Fitting a nanobody to a helical face of an anti-anti-sigma factor

A surface made of small residues, leucines and arginines poses a mixed chemical problem. Glycine and alanine offer little side chain to grip, leucine favors nonpolar company, and arginine combines a greasy stem with a charged tip that needs water or a polar partner. The site here, a mostly helical face of an anti-anti-sigma factor from Nocardioides, was of this kind.

Target sequence: MLLVQSPDVPPVAHFSLSGDLDVFGALALRRSLNRAAHLTCTDLRVDLSGVEFVDASALGVMARTWHDLESEPGTTVSLVRTNRQVRELRAATGLGGRLPDVARSALPQHA

Starting nanobody: EVQLVESGGGVVQPGGSLRLSCVASRIISSNGIFAWYRQTPGNQRDWLATIISPDLINYADSVKGRFTVSRDNAKNTVYLQMNSLRPEDTALYYCRDFLRDYWGQGTLVTVSS

Predicted starting complex, target first:
Amino acid sequence: MLLVQSPDVPPVAHFSLSGDLDVFGALALRRSLNRAAHLTCTDLRVDLSGVEFVDASALGVMARTWHDLESEPGTTVSLVRTNRQVRELRAATGLGGRLPDVARSALPQHA
Amino acid sequence: EVQLVESGGGVVQPGGSLRLSCVASRIISSNGIFAWYRQTPGNQRDWLATIISPDLINYADSVKGRFTVSRDNAKNTVYLQMNSLRPEDTALYYCRDFLRDYWGQGTLVTVSS
Repeated sequence: MLLVQSPDVPPVAHFSLSGDLDVFGALALRRSLNRAAHLTCTDLRVDLSGVEFVDASALGVMARTWHDLESEPGTTVSLVRTNRQVRELRAATGLGGRLPDVARSALPQHA
Repeated sequence: EVQLVESGGGVVQPGGSLRLSCVASRIISSNGIFAWYRQTPGNQRDWLATIISPDLINYADSVKGRFTVSRDNAKNTVYLQMNSLRPEDTALYYCRDFLRDYWGQGTLVTVSS
């Protein structure tokens, strides 16, 4: 699994994942999101369109991560892109109800 | 070794209630993520409900308002409270641990007069 963080434009942080997303990849993403949130960024955007495989445990870690981060006032976490496999797994596991999809609207309006 | 054991299934009349239990052989962490599924012969397992955290529970539309998931970490147990049962709820009910990728063996629920 490859995790790429684009150069931050505070308060926005952008993360792109590609390849196989397993529990370890989801935990790495969690660490990167937490770090960005604690330093400078309150608008955290994740692109999963490059993910070729995802398992249910990874989605579970992500759902927990979104829930925990959004308990912080002023912090938002969004999926800016997904794919069919990710959407189907969310439906089959009940993990998708807390992973909002904000495609296209996640681009900075003022950058 | 089986890490999850479901129980509480049985025969009940339409409109009745049952509470299913899923007991883990290891301590259930408050960080654990669990789901309930059901299966009829010849079909895939249908997702019913997932508890992601103590205050985040998702339900399938077919059971929303009738089924409730809860957990008791002191007893290493996740529950499925089933109310207003219908004949179409007849199935083998499974629990699933997402973090360890385990399934239980299932408990049979029959809704029949």

All structures and outcomes were computed, and none was measured in an experiment. Numbering is sequential along each chain and follows no antibody convention. Each round mutated the nanobody's incumbent, the best design up to that point, and was compared with it.

In the starting model, CDR1 residues N31 and I33 met target R64 and G60, respectively. In CDR2, I52, D55 and L56 covered target A63, R64, H67, L95 and R98. Framework Y37 and W47, with CDR2 T50 and N58, hydrogen-bonded to the target backbone from A92 to G94, while F98 in CDR3 rested against target A56 and T93.

The first round tried D55N+R96K+F98I, and the predicted effect was negative. Binder D55 had hydrogen-bonded to target H67, R96 had grazed target A56 and T93, and F98 had lain against that same pair. The variant could not be placed with confidence, so its new contacts were unknown. Losing a charge or an aromatic ring might have mattered, but the mutations could not be separated.

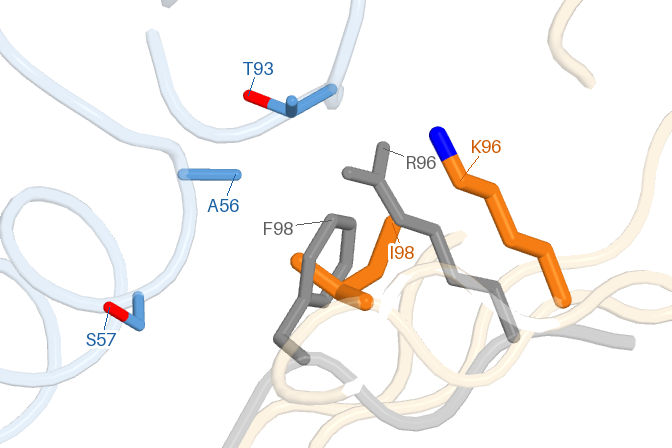
F98I and R96K near target A56, S57 and T93, with old side chains in gray, new ones in orange and target residues in blue. Each close-up shows one of several predicted models, with close polar atoms joined by dashes; the text counts only contacts that most of the models share.

G32S+I52D+F98I was predicted to be damaging and gave no reliable binding geometry. Binder G32 had only brushed target R64, whereas I52 had sat against target A63 and L95. A carboxylate among those nonpolar groups could be costly, although the ring at binder position 98 was removed as well.

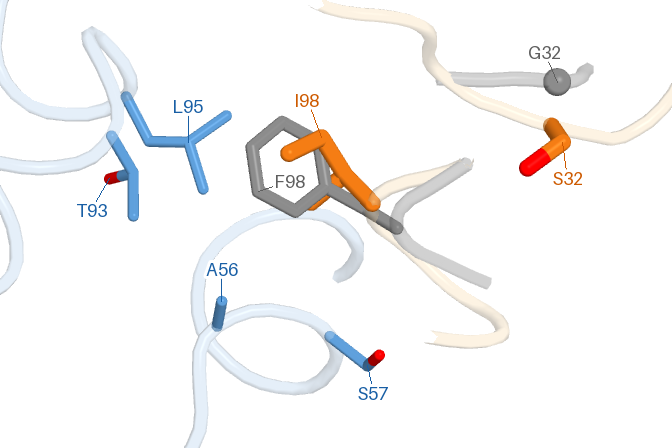
F98I and G32S with target A56, S57, T93 and L95.

With T50S alone, predicted binding was weaker. Binder T50 had hydrogen-bonded to the backbone of target T93 and leaned on G94. Serine keeps the hydroxyl, yet the pose became uncertain, which suggested that threonine's methyl group helped to fill space or orient the bond.

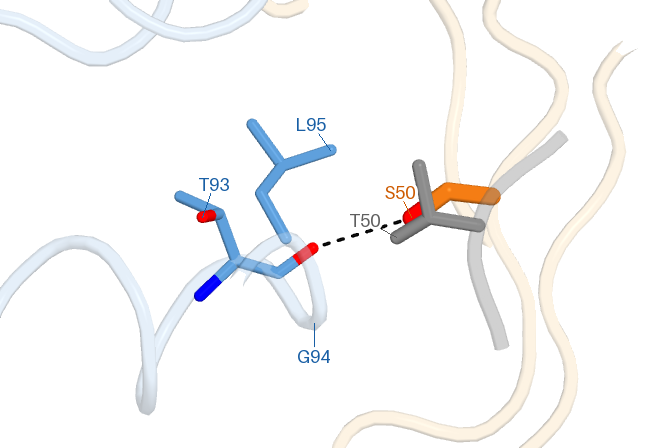
T50S beside target T93, G94 and L95.

Round four combined G32A+L56K+L99E, with a negative predicted effect and no dependable model of the complex. Binder G32 and L99 had been marginal contacts, but L56 had lain against target H67 and R98. Lysine there would bring a positive charge toward an arginine, one possible cause among these changes.

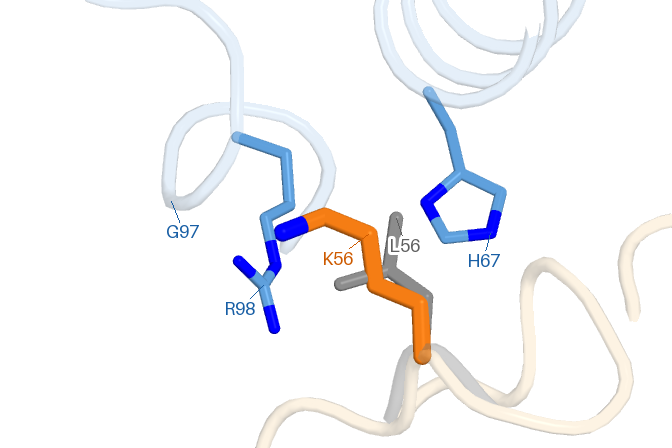
L56K near target H67, G97 and R98.

S30L+I33T+D55Y was also predicted to weaken binding. Binder S30 had hardly reached target R64, I33 had covered target G60, and D55 had bonded to target H67. The mutations made the glycine's cover more polar and removed an acid from a basic region, but without a trustworthy pose neither could be blamed.

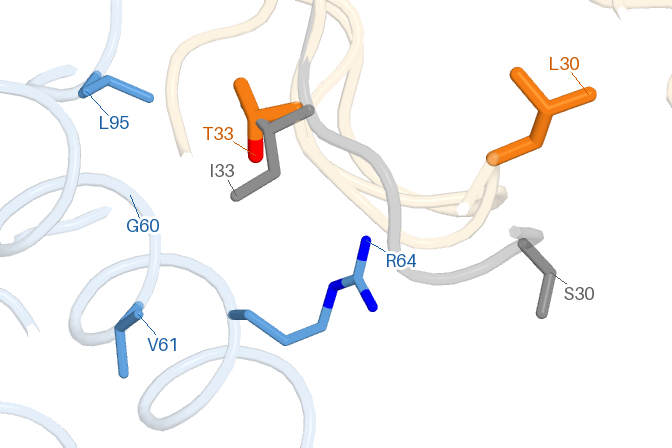
I33T and S30L with target G60, V61, R64 and L95.

For I57T, in CDR2, the predicted effect was negative. Binder I57 had made no consistent contact with the target, and the variant's placement was uncertain, so the contacts did not explain the result.

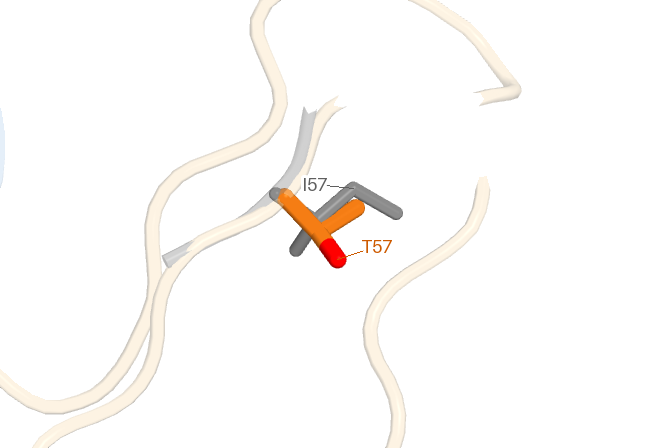
I57T, with no target residue near enough to be drawn.

Round seven introduced F34M+S53D+L99G, which was predicted to be highly advantageous and became the incumbent. Binder position 34 stayed off the target, and G99 only skimmed target A56 and S57. Where binder S53 had grazed target R64 and H67, D53 made a backbone hydrogen bond to R64. An acid near this arginine made electrostatic sense, though the round did not isolate it.

The interface also shifted. Binder I33 spread onto target L59 and T93, and N31 gained target V61 while losing its backbone bond to R64. Binder W47 gave up its contact with target A92 and its bond to T93. In this model, binder D55 formed a salt bridge with target R64.

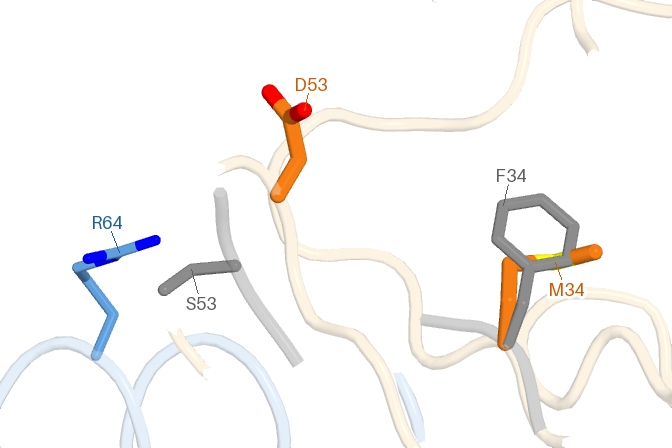
S53D and F34M, shown with target R64.

I33F+L56D+F98I made predicted binding much weaker and left the pose unresolved. Binder I33 had fitted against target L59, G60 and T93, L56 against target A63, R64, H67 and R98, and F98 against target L89, A92 and T93. Well-seated hydrophobic side chains had thus been enlarged, charged or trimmed all at once, and any could have been responsible.

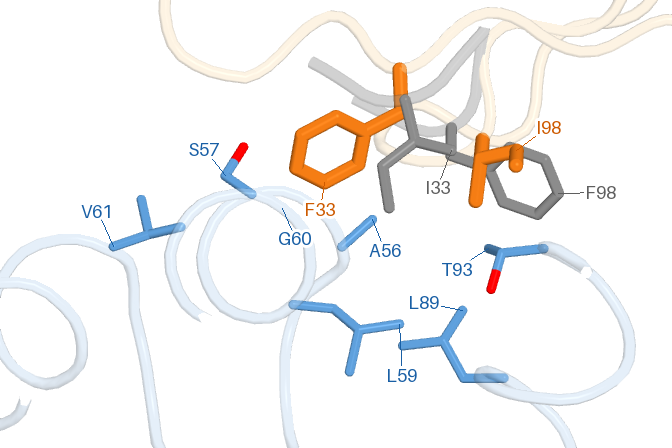
I33F and F98I among target A56, L59, G60, L89 and T93.

The single mutation L56N was predicted to be severely damaging. Asparagine is close to leucine in size but polar, and it yielded no credible complex. I inferred that target A63, H67 and the stems of R64 and R98 favored a nonpolar partner, despite the charges nearby.

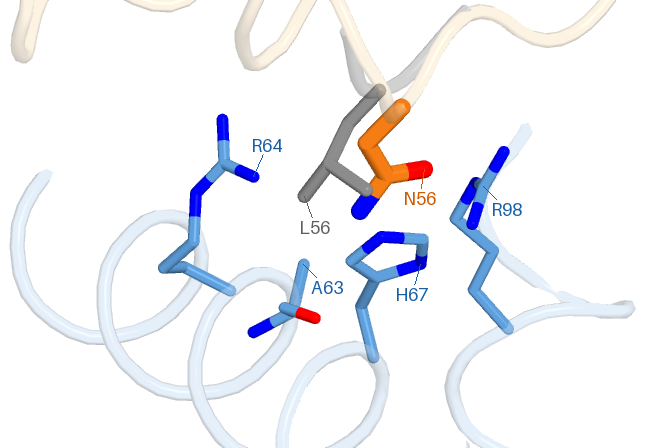
L56N amid target A63, R64, H67 and R98.

Round ten tested D53S+L56R+I57T, and the predicted effect was strongly negative. The nanobody adopted a different pose, with its R56 close to the like charge of target R98. Binder positions 53 and 57, whose backbones had bonded to target R64 and R98, no longer made lasting contact. Repulsion probably contributed, but it was confounded with the other mutations.

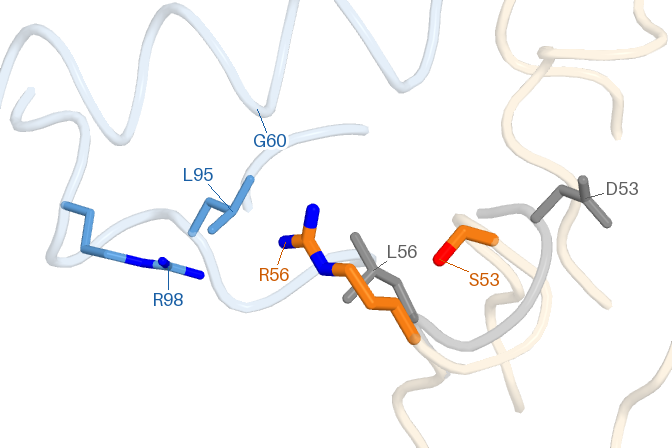
L56R and D53S with target G60, L95 and R98.

After T50Y+I52L+R96Y, predicted binding was far weaker, and no pose could be trusted. Binder T50 had bonded to the target T93 backbone, I52 had rested on target L95, and R96 had just reached target A92. Tyrosine may have been too large for position 50, though the other changes left that unproven.

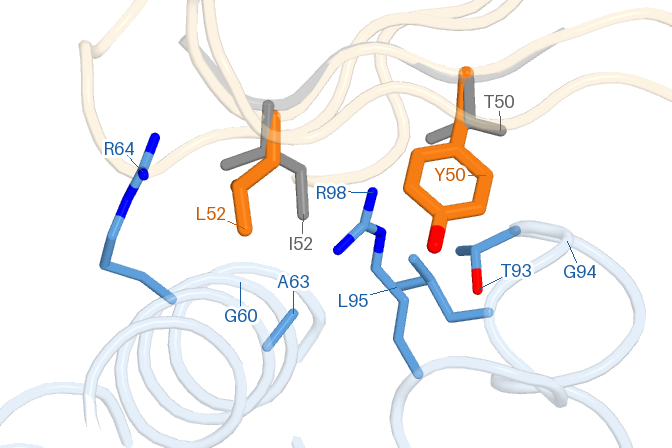
I52L and T50Y near target A63, R64, T93, G94 and L95.

D55F+L56F+G99S had a large negative predicted effect. It removed binder D55's salt bridge to target R64, put a rigid ring where L56 had nestled between target A63 and R98, and added a side chain at G99, near target A56 and S57. The complex was too uncertain to show whether lost charge or added bulk mattered more.

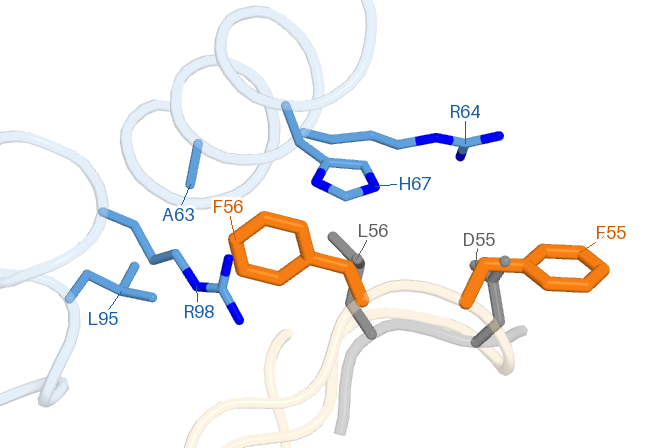
L56F and D55F with target A63, R64, H67, L95 and R98.

Round thirteen made the reversion D53S alone, which was predicted to be very damaging and left no well-defined pose. Aspartate therefore mattered in this background, even with M34 and G99 retained. Its bond to target R64 had run through the backbone, so the side chain's role was presumably to attract the arginine or hold the loop in shape.

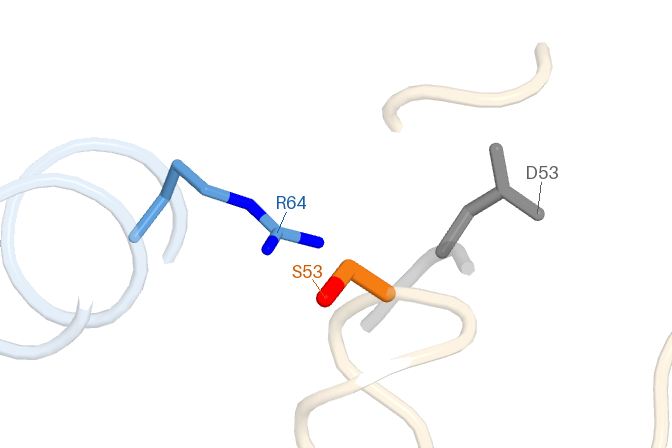
D53S beside target R64.

With I33V+N58T+F98Y, predicted binding was again much weaker. The mutations shortened the side chain over target G60, removed the amide that had bonded to target G94 and R98, and added a hydroxyl to the ring facing target L89, A92 and T93. Each was a modest chemical change, and with the placement in doubt no one of them could be singled out.

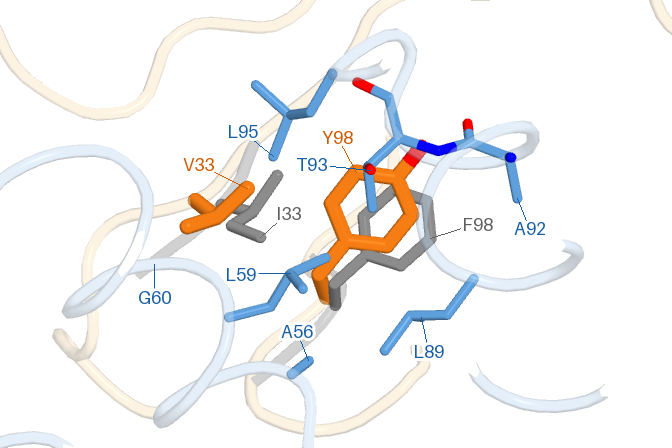
F98Y and I33V near target A56, L59, G60, L89, A92 and T93.

F98L by itself was predicted to be highly damaging, with no convincing docked structure. Leucine preserved the hydrophobic character, so the patch formed by target L89, A92 and T93 apparently needed more than grease. A broad, flat ring probably covered it better than a branched chain could.

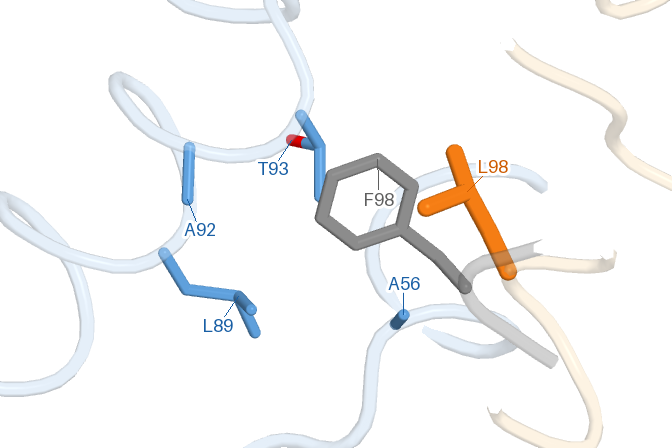
F98L facing target A56, L89, A92 and T93.

Next came N31Y, which was predicted to be advantageous and was carried forward. Binder N31 had packed only against target V61, whereas tyrosine reached target L27, G60, V61 and R64. The ring likely helped by covering nonpolar surface that asparagine had left open. Elsewhere, binder D55 gained a hydrogen bond to target H67, and F98 slipped off target L89.

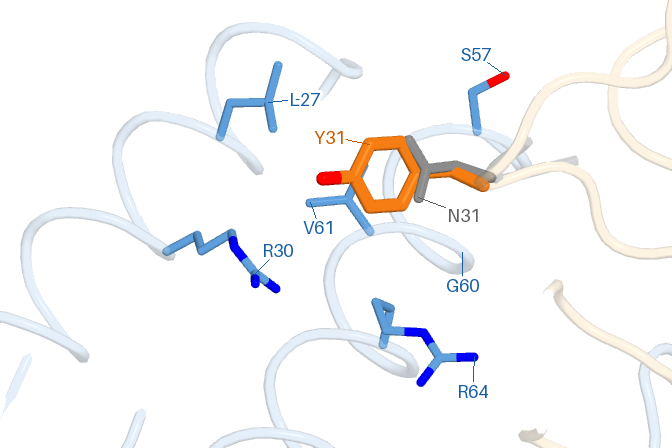
N31Y with target L27, R30, S57, G60, V61 and R64.

The predicted effect of N58Y was negative. Binder N58 had hydrogen-bonded to the target G94 backbone and to R98, and tyrosine exchanged those bonds for packing against target L95 and R98. Binder I52 gained target G60 and F98 regained target L89, but Y31 left target G60 and R64, and I52 lost its backbone bond to R64. The extra packing apparently did not repay the lost bonds and the rearrangement.

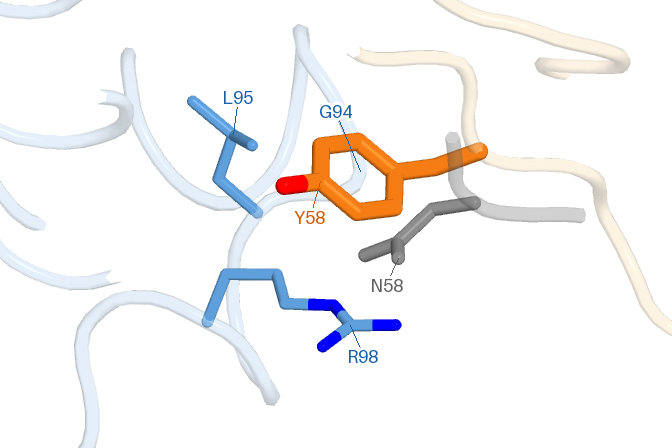
N58Y beside target G94, L95 and R98.

Y31W+N58F+F98M was predicted to bind far more weakly. Binder W31 kept target L27, V61 and R64 but lost G60. F58, like tyrosine before it, traded hydrogen bonds for contact with target L95 and R98, and M98 held target T93 but not A92. Binder I33 moved from target L59 and G60 to A56, I52 picked up target G60, and D55 lost its bond to target H67. The losses were too widespread to assign to one mutation.

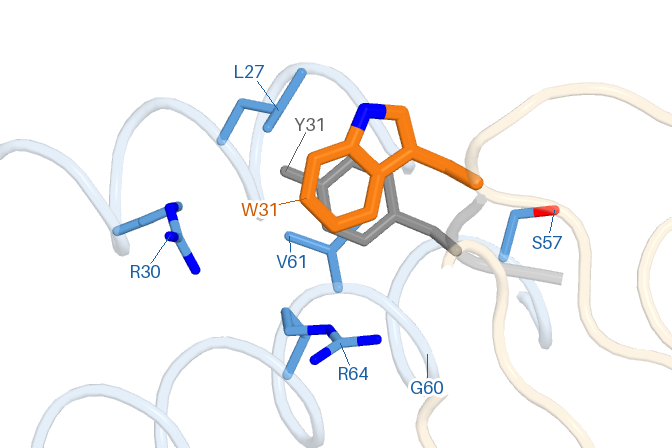
Y31W near target L27, R30, S57, G60, V61 and R64.

Round nineteen tried S30W+I57T+F98W, and predicted binding was stronger, making this the incumbent. Binder S30 had stood clear of the target, but W30 lay across target L27, R30, V61 and R64. Binder Y31 shifted from target L27 and R64 toward V23 and S57, while I52 swapped its backbone bond to target R64 for packing against it. Binder W98 added target A56 and L89 to phenylalanine's A92 and T93. T57 kept isoleucine's backbone bond to target R98, although the same mutation alone had been unfavorable in the starting design. The tryptophans' wider coverage was the likeliest explanation, but neither was tested separately.

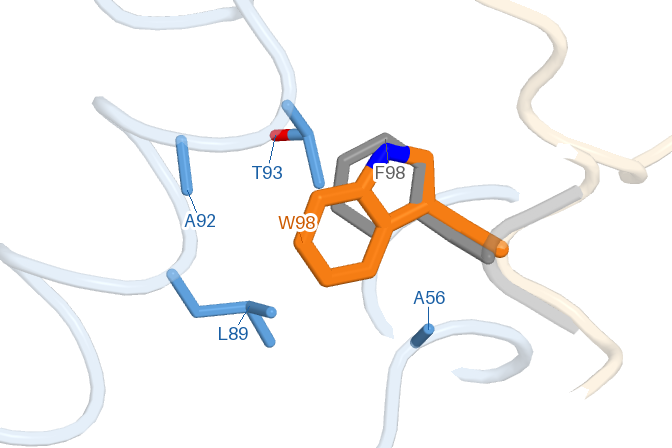
F98W against target A56, L89, A92 and T93.

The best design overall was this one, carrying S30W+N31Y+F34M+S53D+I57T+F98W+L99G. Its interface was modelled with confidence, and its predicted binding was far stronger than that of the start.

Final nanobody: EVQLVESGGGVVQPGGSLRLSCVASRIISWYGIMAWYRQTPGNQRDWLATIIDPDLTNYADSVKGRFTVSRDNAKNTVYLQMNSLRPEDTALYYCRDWGRDYWGQGTLVTVSS

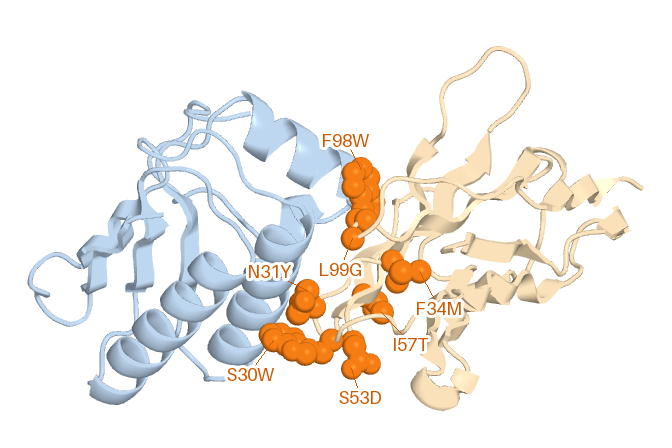
The whole final complex, with the target in pale blue, the binder in pale orange and side chains that differ from the start as orange spheres.

For this target, the predictions favored aromatic cover over the nonpolar patches. That meant tyrosine at binder position 31 over target G60 and V61 and, on less direct evidence, tryptophan at 30 across target L27 and the stems of R30 and R64. Binder position 98 did best with phenylalanine or tryptophan against target L89, A92 and T93. Aliphatic side chains carried the middle of the interface, with binder I33 over target G60, I52 against target L95, and L56 among target A63, H67 and R98, though only L56 was tested alone.

The favored polar pattern was aspartate at binder positions 53 and 55, near target R64 and H67, with Y37, T50 and N58 bonding to the target backbone from A92 to G94. The predictions argued against polar or charged replacements at binder position 56, aliphatic ones at 98, serine at 50 or 53, and rings at 58, where they displaced a hydrogen bond to the target's main chain.